A binder for the PspA-associated domain-containing protein of Actinomycetes faces a chemically mixed surface. The site spans helix, strand and loop, with many acidic side chains lying among hydrophobic ones, exposed backbone and an arginine. Covering nonpolar surface is generally favorable, but polar groups that lose their water need new partners.

The target sequence is: MIVRILGEGQWEVPEDAVASLNTLDDRVEQAVSQGDQAQLTLALSELLDEVRSVGTPVPDDQLADSDLILPDVDSSLSEVEGLLADSSEGLIPG

The starting design, an 89-residue minibinder, is: SAEYERMSEAVANILVAIAKDALKEAEKGKVPVEKVAEYFVKDMDQYAKGRAKYITEETKNRVLEVVKGNPVLAEAAKKYLDEVLKALQ

The predicted pose of the binder on its target:
């Protein structure tokens, strides 16, 4: 799975790591639902750190089709809500 | 409605962020600009699935402002966003 973090680049995330991302994604969804910007920033930080930890960076001289686009850690509640719009699975598929 | 305006602003912000990333990739000079443009449009399209109803002429103008200094990216963005807006009519 190719994940783009806006403002940073692309990571290749192994399929067996997706379950840990889904747990963190639940926290992002909860923060948005509660309208809590501070909790959203924390949840995004944890999610993006996990992507960087389990993923392998796509080199700068290569581009891949993004399967998923994730926001920067400083994203607002409304921006993340835009990413969640028309999605039943949150930010991470599965 | 206020909900529509909030969602339209959020969608525009994300498409602008995608455009800023494309510009950075083109400035690195490690990938041919035509290929950067191809992937730029693919990223916008991937995000816009199910969200096209929130894209407006203002969204297009904001995206084009970001990439105006790069004719290849600007032309690709204009072509894609013009087709999105035409489909909404």
């Amino acid at each position: 799975m190719i994940v783009r973090i806006l403002g940073e680049g692309q990571w290749e995330v192994p399929e067996d790591a997706v379950a840990s991302l889904n747990t963190l994604d639940d926290r992002v969804e909860q923060a948005v639902s509660q309208g809590d910007q501070a909790q959203l920033t924390l949840a995004l930080s944890e999610l993006l750190d996990e992507v960087r930890s389990v993923g392998t960076p796509v080199p700068d001289d290569q581009l891949a089709d993004s399967d998923l686009i994730l926001p920067d850690v400083d994203s607002s509640l409304s921006e993340v809500e835009g990413l969640l719009a028309d999605s039943s699975e949150g930010l991470i598929p599965g | 409605s206020a909900e529509y305006e909030r969602m339209s602003e959020a969608v525009a912000n994300i498409l602008v962020a995608i455009a800023k990333d494309a510009l950075k990739e083109a400035e690195k000079g490690k990938v041919p600009v035509e290929k950067v443009a191809e992937y730029f449009v693919k990223d916008m399209d991937q995000y816009a699935k199910g969200r096209a109803k929130y894209i407006t002429e203002e969204t297009k103008n904001r995206v084009l402002e970001v990439v105006k200094g790069n004719p290849v990216l600007a032309e690709a963005a204009k072509k894609y966003l013009d087709e999105v807006l035409k489909a909404l009519q």

All structures and binding changes here are computed by a predictive model, not measured. Each design makes its replacements in the reference, the best binder so far, and is compared with it.

## Design 1: Lys42

The replacement p.Lys42Asp is predicted to be tolerated, and the starting design remains the reference. In the binder's second helix, Lys42 forms a salt bridge with target Asp65. Aspartate still rests against that residue, now pairing like charges, while binder Asp43 gains a hydrogen bond to the backbone of target Ser66. The original bridge apparently contributes little net stability.

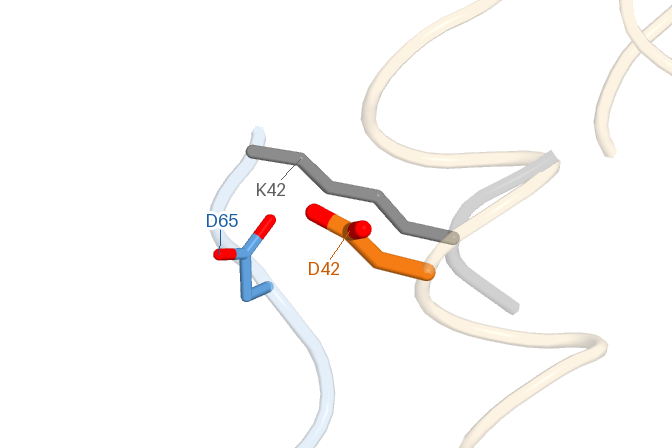
The p.Lys42Asp site beside target Asp65, with the old side chain gray, the new one orange and target residues blue. These views use one predicted model apiece and draw its polar contacts as dashes; some don't hold up in repeat predictions, and the text doesn't count them.

## Design 2: Lys28 and Tyr39

Together, p.Lys28Ala and p.Tyr39Lys leave predicted affinity about the same, and neither is kept. Alanine in the first helix gives up a salt bridge to target Asp60. Lysine in the second preserves tyrosine's contacts with target Leu63 and Ala64, but not Asp65. Gains elsewhere, including a bridge from binder Glu25 to target Arg4, may compensate.

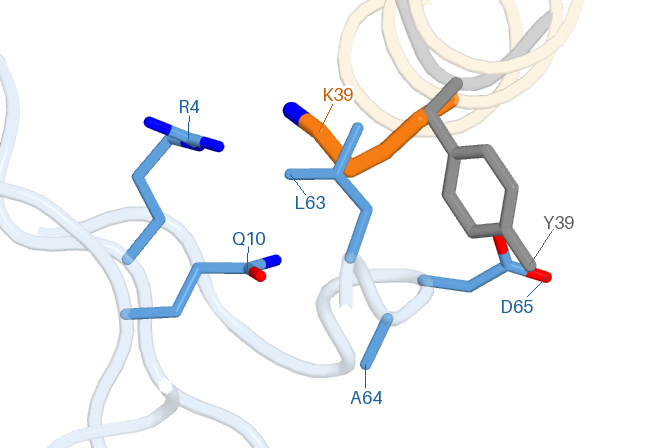
The p.Tyr39Lys site with target Arg4, Leu63, Ala64 and Asp65.

## Design 3: Lys28

With p.Lys28His, the binder is predicted to bind more tightly, and this design becomes the reference. Histidine stays against target Asp60, exchanging the salt bridge for a hydrogen bond. Binder Glu25 leaves target Leu63 and pairs with Arg4, while binder Val31 and Val36 gain contact with target Gln62 and Leu63, respectively. The benefit may come from this broader adjustment along the loop.

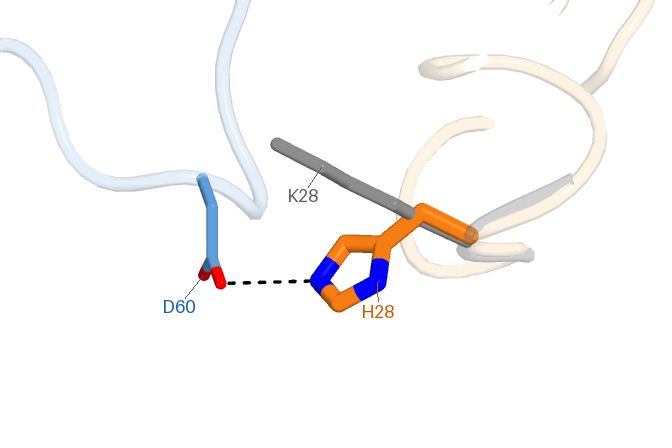
The p.Lys28His site beside target Asp60.

## Design 4: Asp21

Predicted affinity decreases sharply with p.Asp21Leu. In the reference, this first-helix aspartate forms a salt bridge with target Arg4, lies against Leu6 and hydrogen-bonds to the Gly7 backbone. Leucine can supply neither polar interaction, a plausible cause of the loss, although the complex is modelled too uncertainly to describe its contacts.

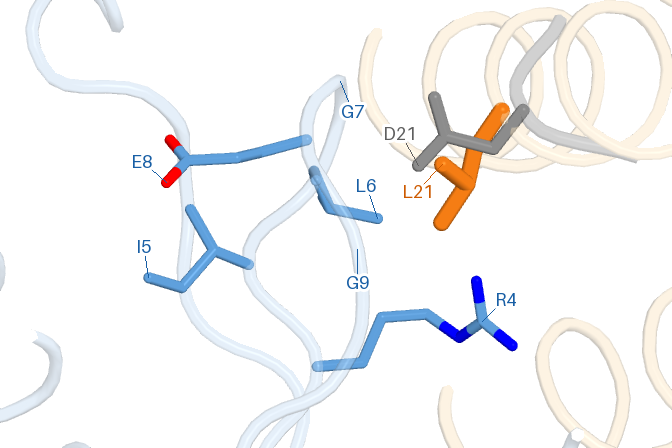
The p.Asp21Leu site with target Arg4, Leu6 and Gly7.

## Design 5: Ala10 and Lys35

Combining p.Ala10His and p.Lys35Tyr gives a much poorer predicted binder. Ala10, in the first helix, fits against target Ser78 and Glu79; histidine hydrogen-bonds to Ser78 but loses Glu79. In the second helix, tyrosine bonds to the backbone of target Leu63, a residue that lysine only grazes. Crowding at position 10 might outweigh the added hydrogen bonds, but the two replacements cannot be judged separately.

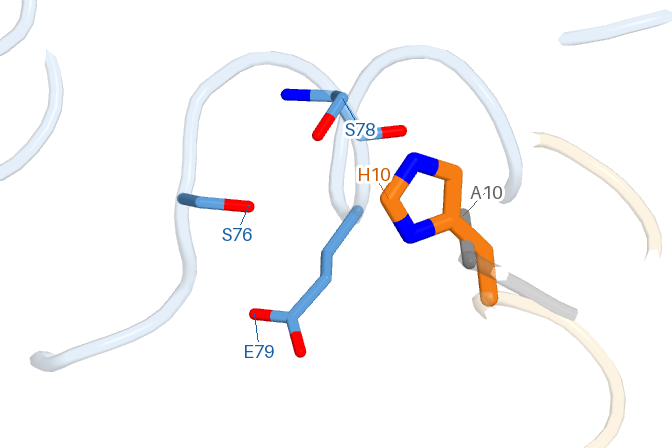
The p.Ala10His site with target Ser76, Ser78 and Glu79.

## Design 6: Asp43

The replacement p.Asp43Trp is predicted to destabilize the complex. From the second helix, Asp43 pairs with target Arg4, hydrogen-bonds to Ser66 and touches Ile69. Tryptophan instead lies against target Arg4 and Leu63 and bonds to the Ala64 backbone, while some loop packing elsewhere disappears. A large ring seems an inadequate substitute for a compact, complementary charge.

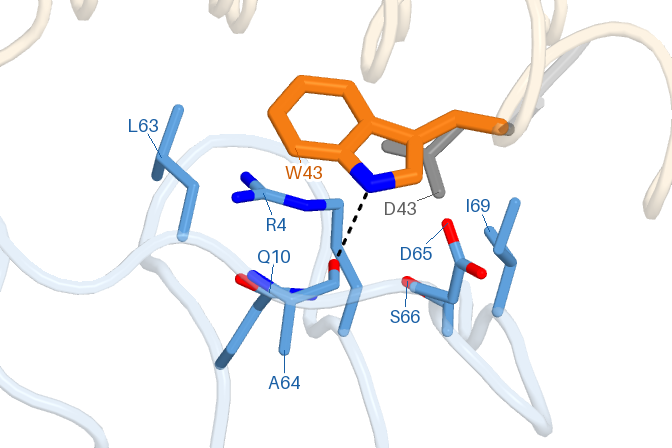
The p.Asp43Trp site with target Arg4, Leu63, Ala64, Ser66 and Ile69.

## Design 7: Tyr47

Predicted affinity increases with p.Tyr47Phe, which is carried forward. Either ring reaches from the second helix to target Leu83, and binder Qln46 now also rests against target Asp67. Removing the hydroxyl may suit a hydrophobic neighborhood by sparing the cost of dehydrating a polar group.

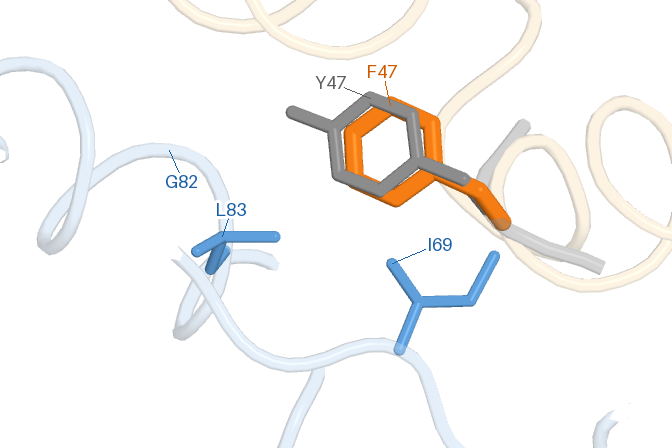
The p.Tyr47Phe site with target Ile69, Gly82 and Leu83.

## Design 8: Glu3

The replacement p.Glu3Asp is predicted to be neutral, so the reference stands. Near the binder's amino terminus, neither side chain makes a lasting contact with the target in this comparison. Binder Met7 gains contact with target Ala85, without evident benefit.

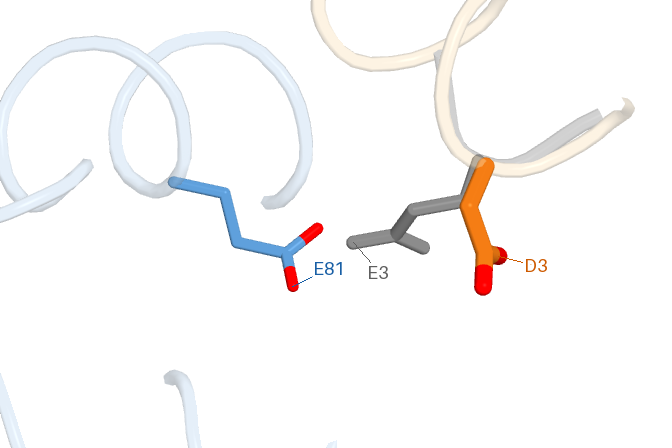
The p.Glu3Asp site with target Glu81.

## Design 9: Lys24 and Tyr39

The pair p.Lys24Arg and p.Tyr39Ile is predicted to be advantageous, and both enter the reference. Lys24, in the first helix, only brushes target Gly7, whereas arginine sits near the like charge of target Arg4. Isoleucine keeps contact with target Leu63 and Ala64 while releasing Asp65, and the first helix gains packing against target Ser78, Leu6 and Leu63. Improved fit may outweigh repulsion, though neither replacement can be credited alone.

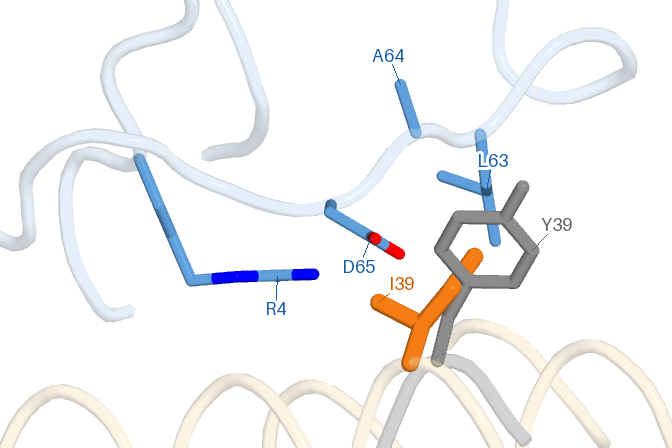
The p.Tyr39Ile site with target Arg4, Leu63, Ala64 and Asp65.

## Design 10: Asp21

A binder carrying p.Asp21Asn is predicted to bind more weakly. The amide preserves the hydrogen bond to the target's Gly7 backbone but loses the Arg4 salt bridge and Leu6 contact. Binder Asn13 also loses its hydrogen bond to target Glu79. Because asparagine closely matches aspartate in size, the result points to charge, consistent with the leucine variant.

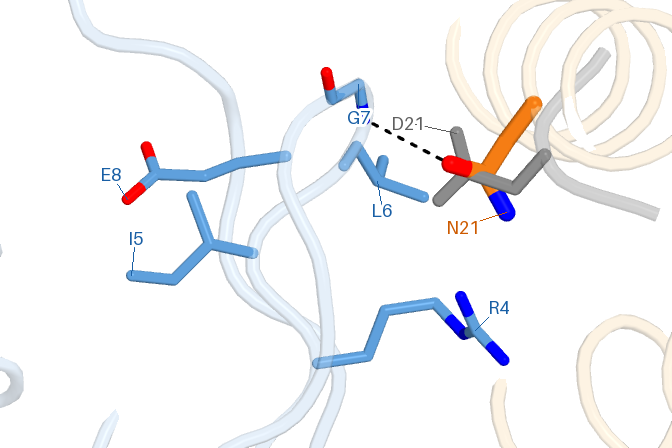
The p.Asp21Asn site with target Arg4, Leu6 and Gly7.

## Design 11: Arg51

The replacement p.Arg51Thr is predicted to stabilize the complex and joins the reference. Arginine in the second helix hydrogen-bonds to the backbone of target Gly82 and Leu83 and contacts Leu83 and Ala85; threonine merely touches Gly82. These losses do not explain the improvement. Possibly the shorter side chain helps the first helix settle, since binder Met7 gains contact with target Ser78, and binder Ala10 with target Glu79.

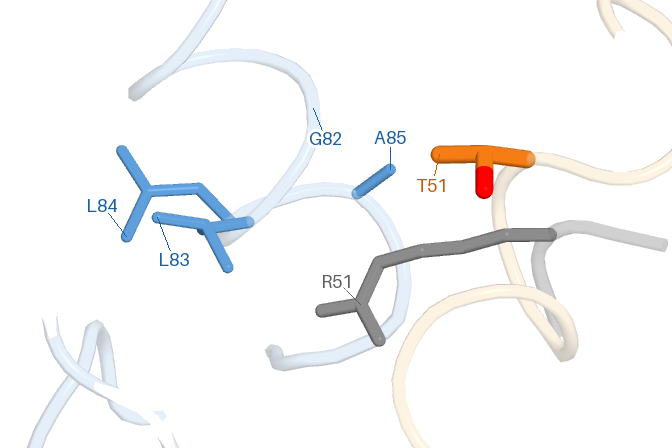
The p.Arg51Thr site with target Gly82, Leu83 and Ala85.

## Design 12: Asn13

Introducing p.Asn13Phe is predicted to be severely damaging. Asn13, in the first helix, both touches and hydrogen-bonds to target Glu79. Phenylalanine keeps only the packing, and binder Met7 and Ala10 lose contact with target Ser78. The ring probably deprives the carboxylate of a partner while disturbing the neighboring fit.

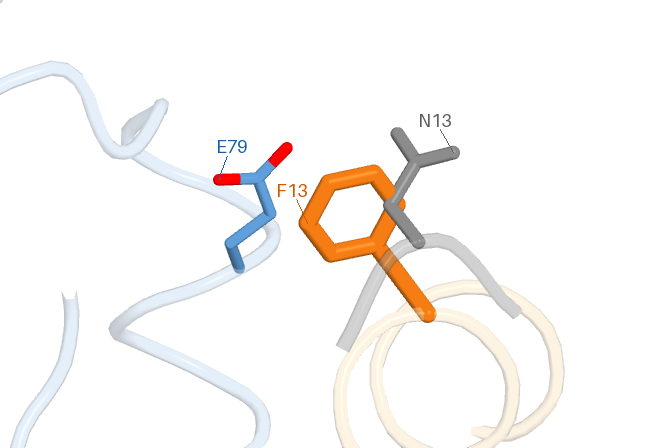
The p.Asn13Phe site beside target Glu79.

## Design 13: Met7

With p.Met7His, predicted affinity decreases greatly. Methionine extends from the first helix across target Ser78 and Glu81, but histidine reaches only Glu81. Binder Phe47 also loses contact with target Gly82. A flexible, nonpolar chain may follow this helical surface better than a rigid, polar ring.

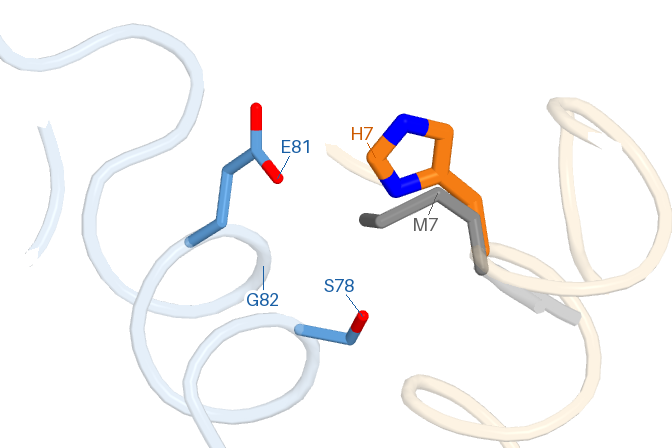
The p.Met7His site with target Ser78, Glu81 and Gly82.

## Design 14: Lys42 and Asp43

The design combining p.Lys42Leu and p.Asp43Phe is predicted to bind far more weakly. Leucine loses the bridge to target Asp65 and scarcely reaches it. Phenylalanine contacts target Arg4, Ser66 and Ile69 without aspartate's salt bridge or hydrogen bond. The earlier single replacements make position 43 the likelier cause, although this pair does not isolate it.

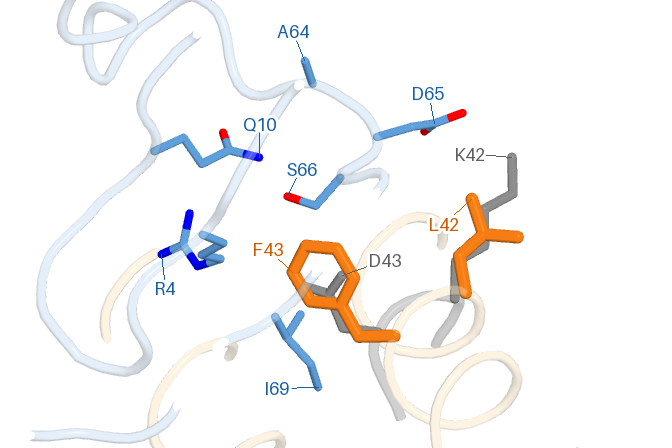
The p.Lys42Leu and p.Asp43Phe sites with target Arg4, Asp65, Ser66 and Ile69.

## Design 15: Ile18

The replacement p.Ile18Val yields a poorer predicted binder. Ile18, in the first helix, lightly touches target Leu6 and Ile69, and valine retains only the marginal Leu6 contact. Removing a methylene group may leave a small void, though such faint contacts offer limited explanation.

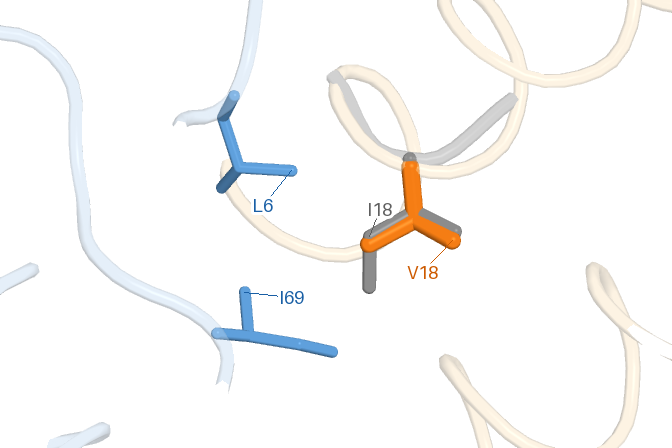
The p.Ile18Val site with target Leu6 and Ile69.

## Design 16: Asn13 and Glu25

Together, p.Asn13Leu and p.Glu25Lys are predicted to destabilize the complex severely. No reliable bound arrangement emerges, so any explanation rests on the reference. Leucine cannot reproduce asparagine's hydrogen bond to target Glu79, and lysine reverses a charge that pairs with target Arg4. Either or both could be responsible.

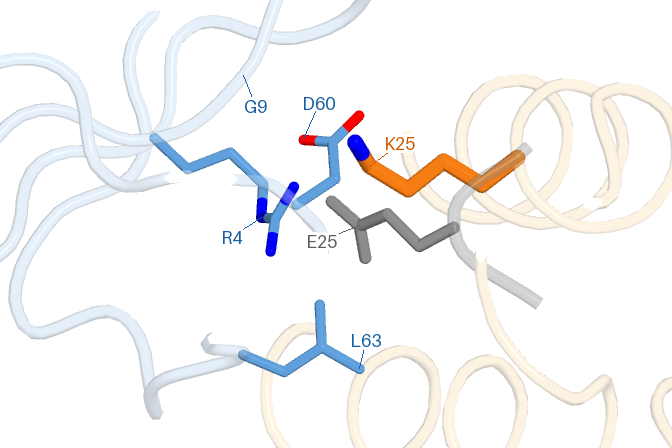
The p.Glu25Lys site with target Arg4, Asp60 and Leu63.

## Design 17: Asn13 and Arg24

Predicted affinity falls steeply with p.Asn13Ile and p.Arg24Asp. Isoleucine touches target Glu79 without hydrogen-bonding, and aspartate has no persistent target partner. Binder Met7 loses target Ser78, and binder Ile14 loses target Leu6. Any relief of repulsion near target Arg4 appears insufficient. The result echoes the phenylalanine variant at position 13, but position 24 may contribute.

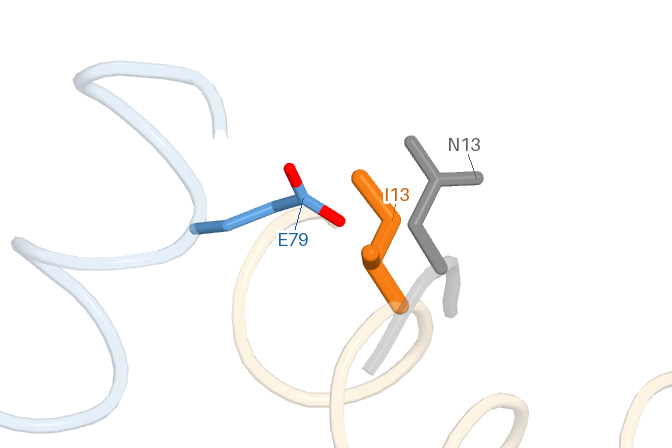
The p.Asn13Ile site beside target Glu79.

## Design 18: Glu25

The replacement p.Glu25Ser is predicted to be damaging. Glutamate reaches from the first helix to pair with target Arg4 and lie against Leu63, whereas serine only skims Leu63. With other contacts unchanged, the lost charge and reach are the likely causes.

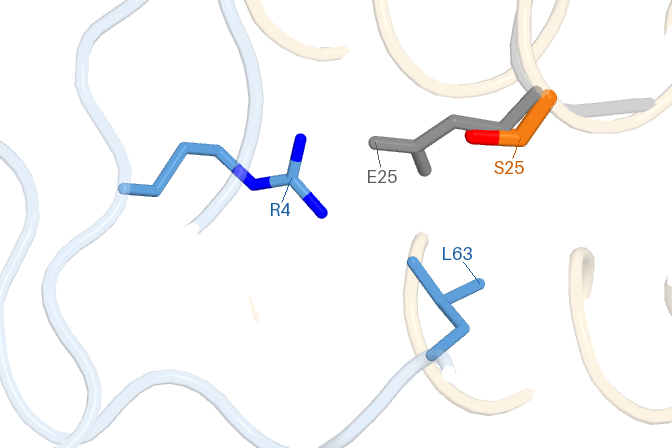
The p.Glu25Ser site with target Arg4 and Leu63.

## Design 19: Met7

With p.Met7Asn, the design is a far poorer predicted binder. Asparagine gives up methionine's packing against target Ser78 and Glu81 and finds no stable alternative. As with histidine, a shorter, polar side chain seems unable to cover this surface.

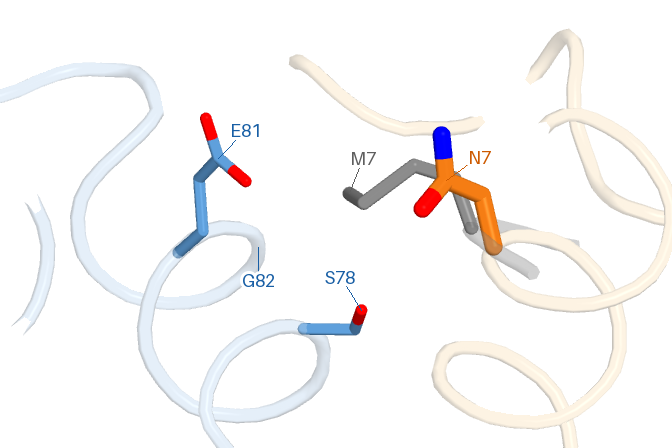
The p.Met7Asn site with target Ser78, Glu81 and Gly82.

## What the predictions favor

Design 11 is the best overall, carrying p.Lys24Arg, p.Lys28His, p.Tyr39Ile, p.Tyr47Phe and p.Arg51Thr. It is predicted to bind far more tightly than the starting design, through a confidently modelled interface.

Its sequence is: SAEYERMSEAVANILVAIAKDALREAEHGKVPVEKVAEIFVKDMDQFAKGTAKYITEETKNRVLEVVKGNPVLAEAAKKYLDEVLKALQ

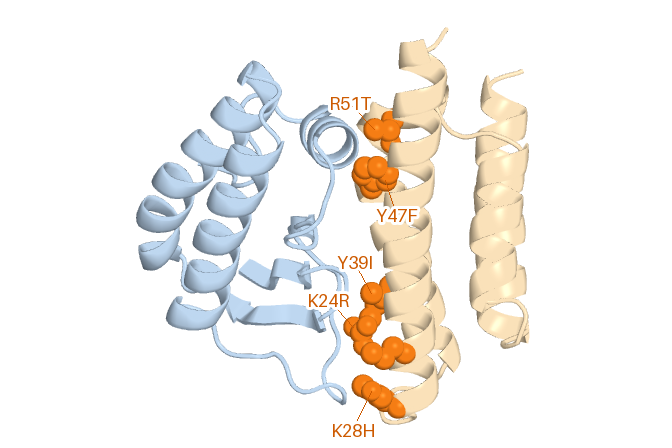
The whole final complex, with the target pale blue, the binder pale orange and side chains that differ from the start as orange spheres.

Although the site is largely acidic, the predictions favor binder carboxylates at positions 21, 25 and 43, gathered around target Arg4. They also favor hydrogen-bonding partners for target acids: Asn13 for Glu79 and His28 for Asp60. The salt bridge from binder position 42 appears dispensable.

For packing, the preferred binder has flexible Met7 and probably small Ala10 against the target helix, with Ile14 on target Leu6 and Leu83 and Ile18 nearby. Binder Phe47 and compact Thr51 suit the surface around target Gly82, while binder Ile39, favored in combination with Arg24, covers target Leu63 and Ala64.

The predictions argue against neutralizing the acids around target Arg4, placing hydrophobic residues at binder position 13, making position 7 short and polar, or trimming Ile18. Additional hydrogen bonds alone do not ensure higher predicted affinity; charge and size must also suit the local surface.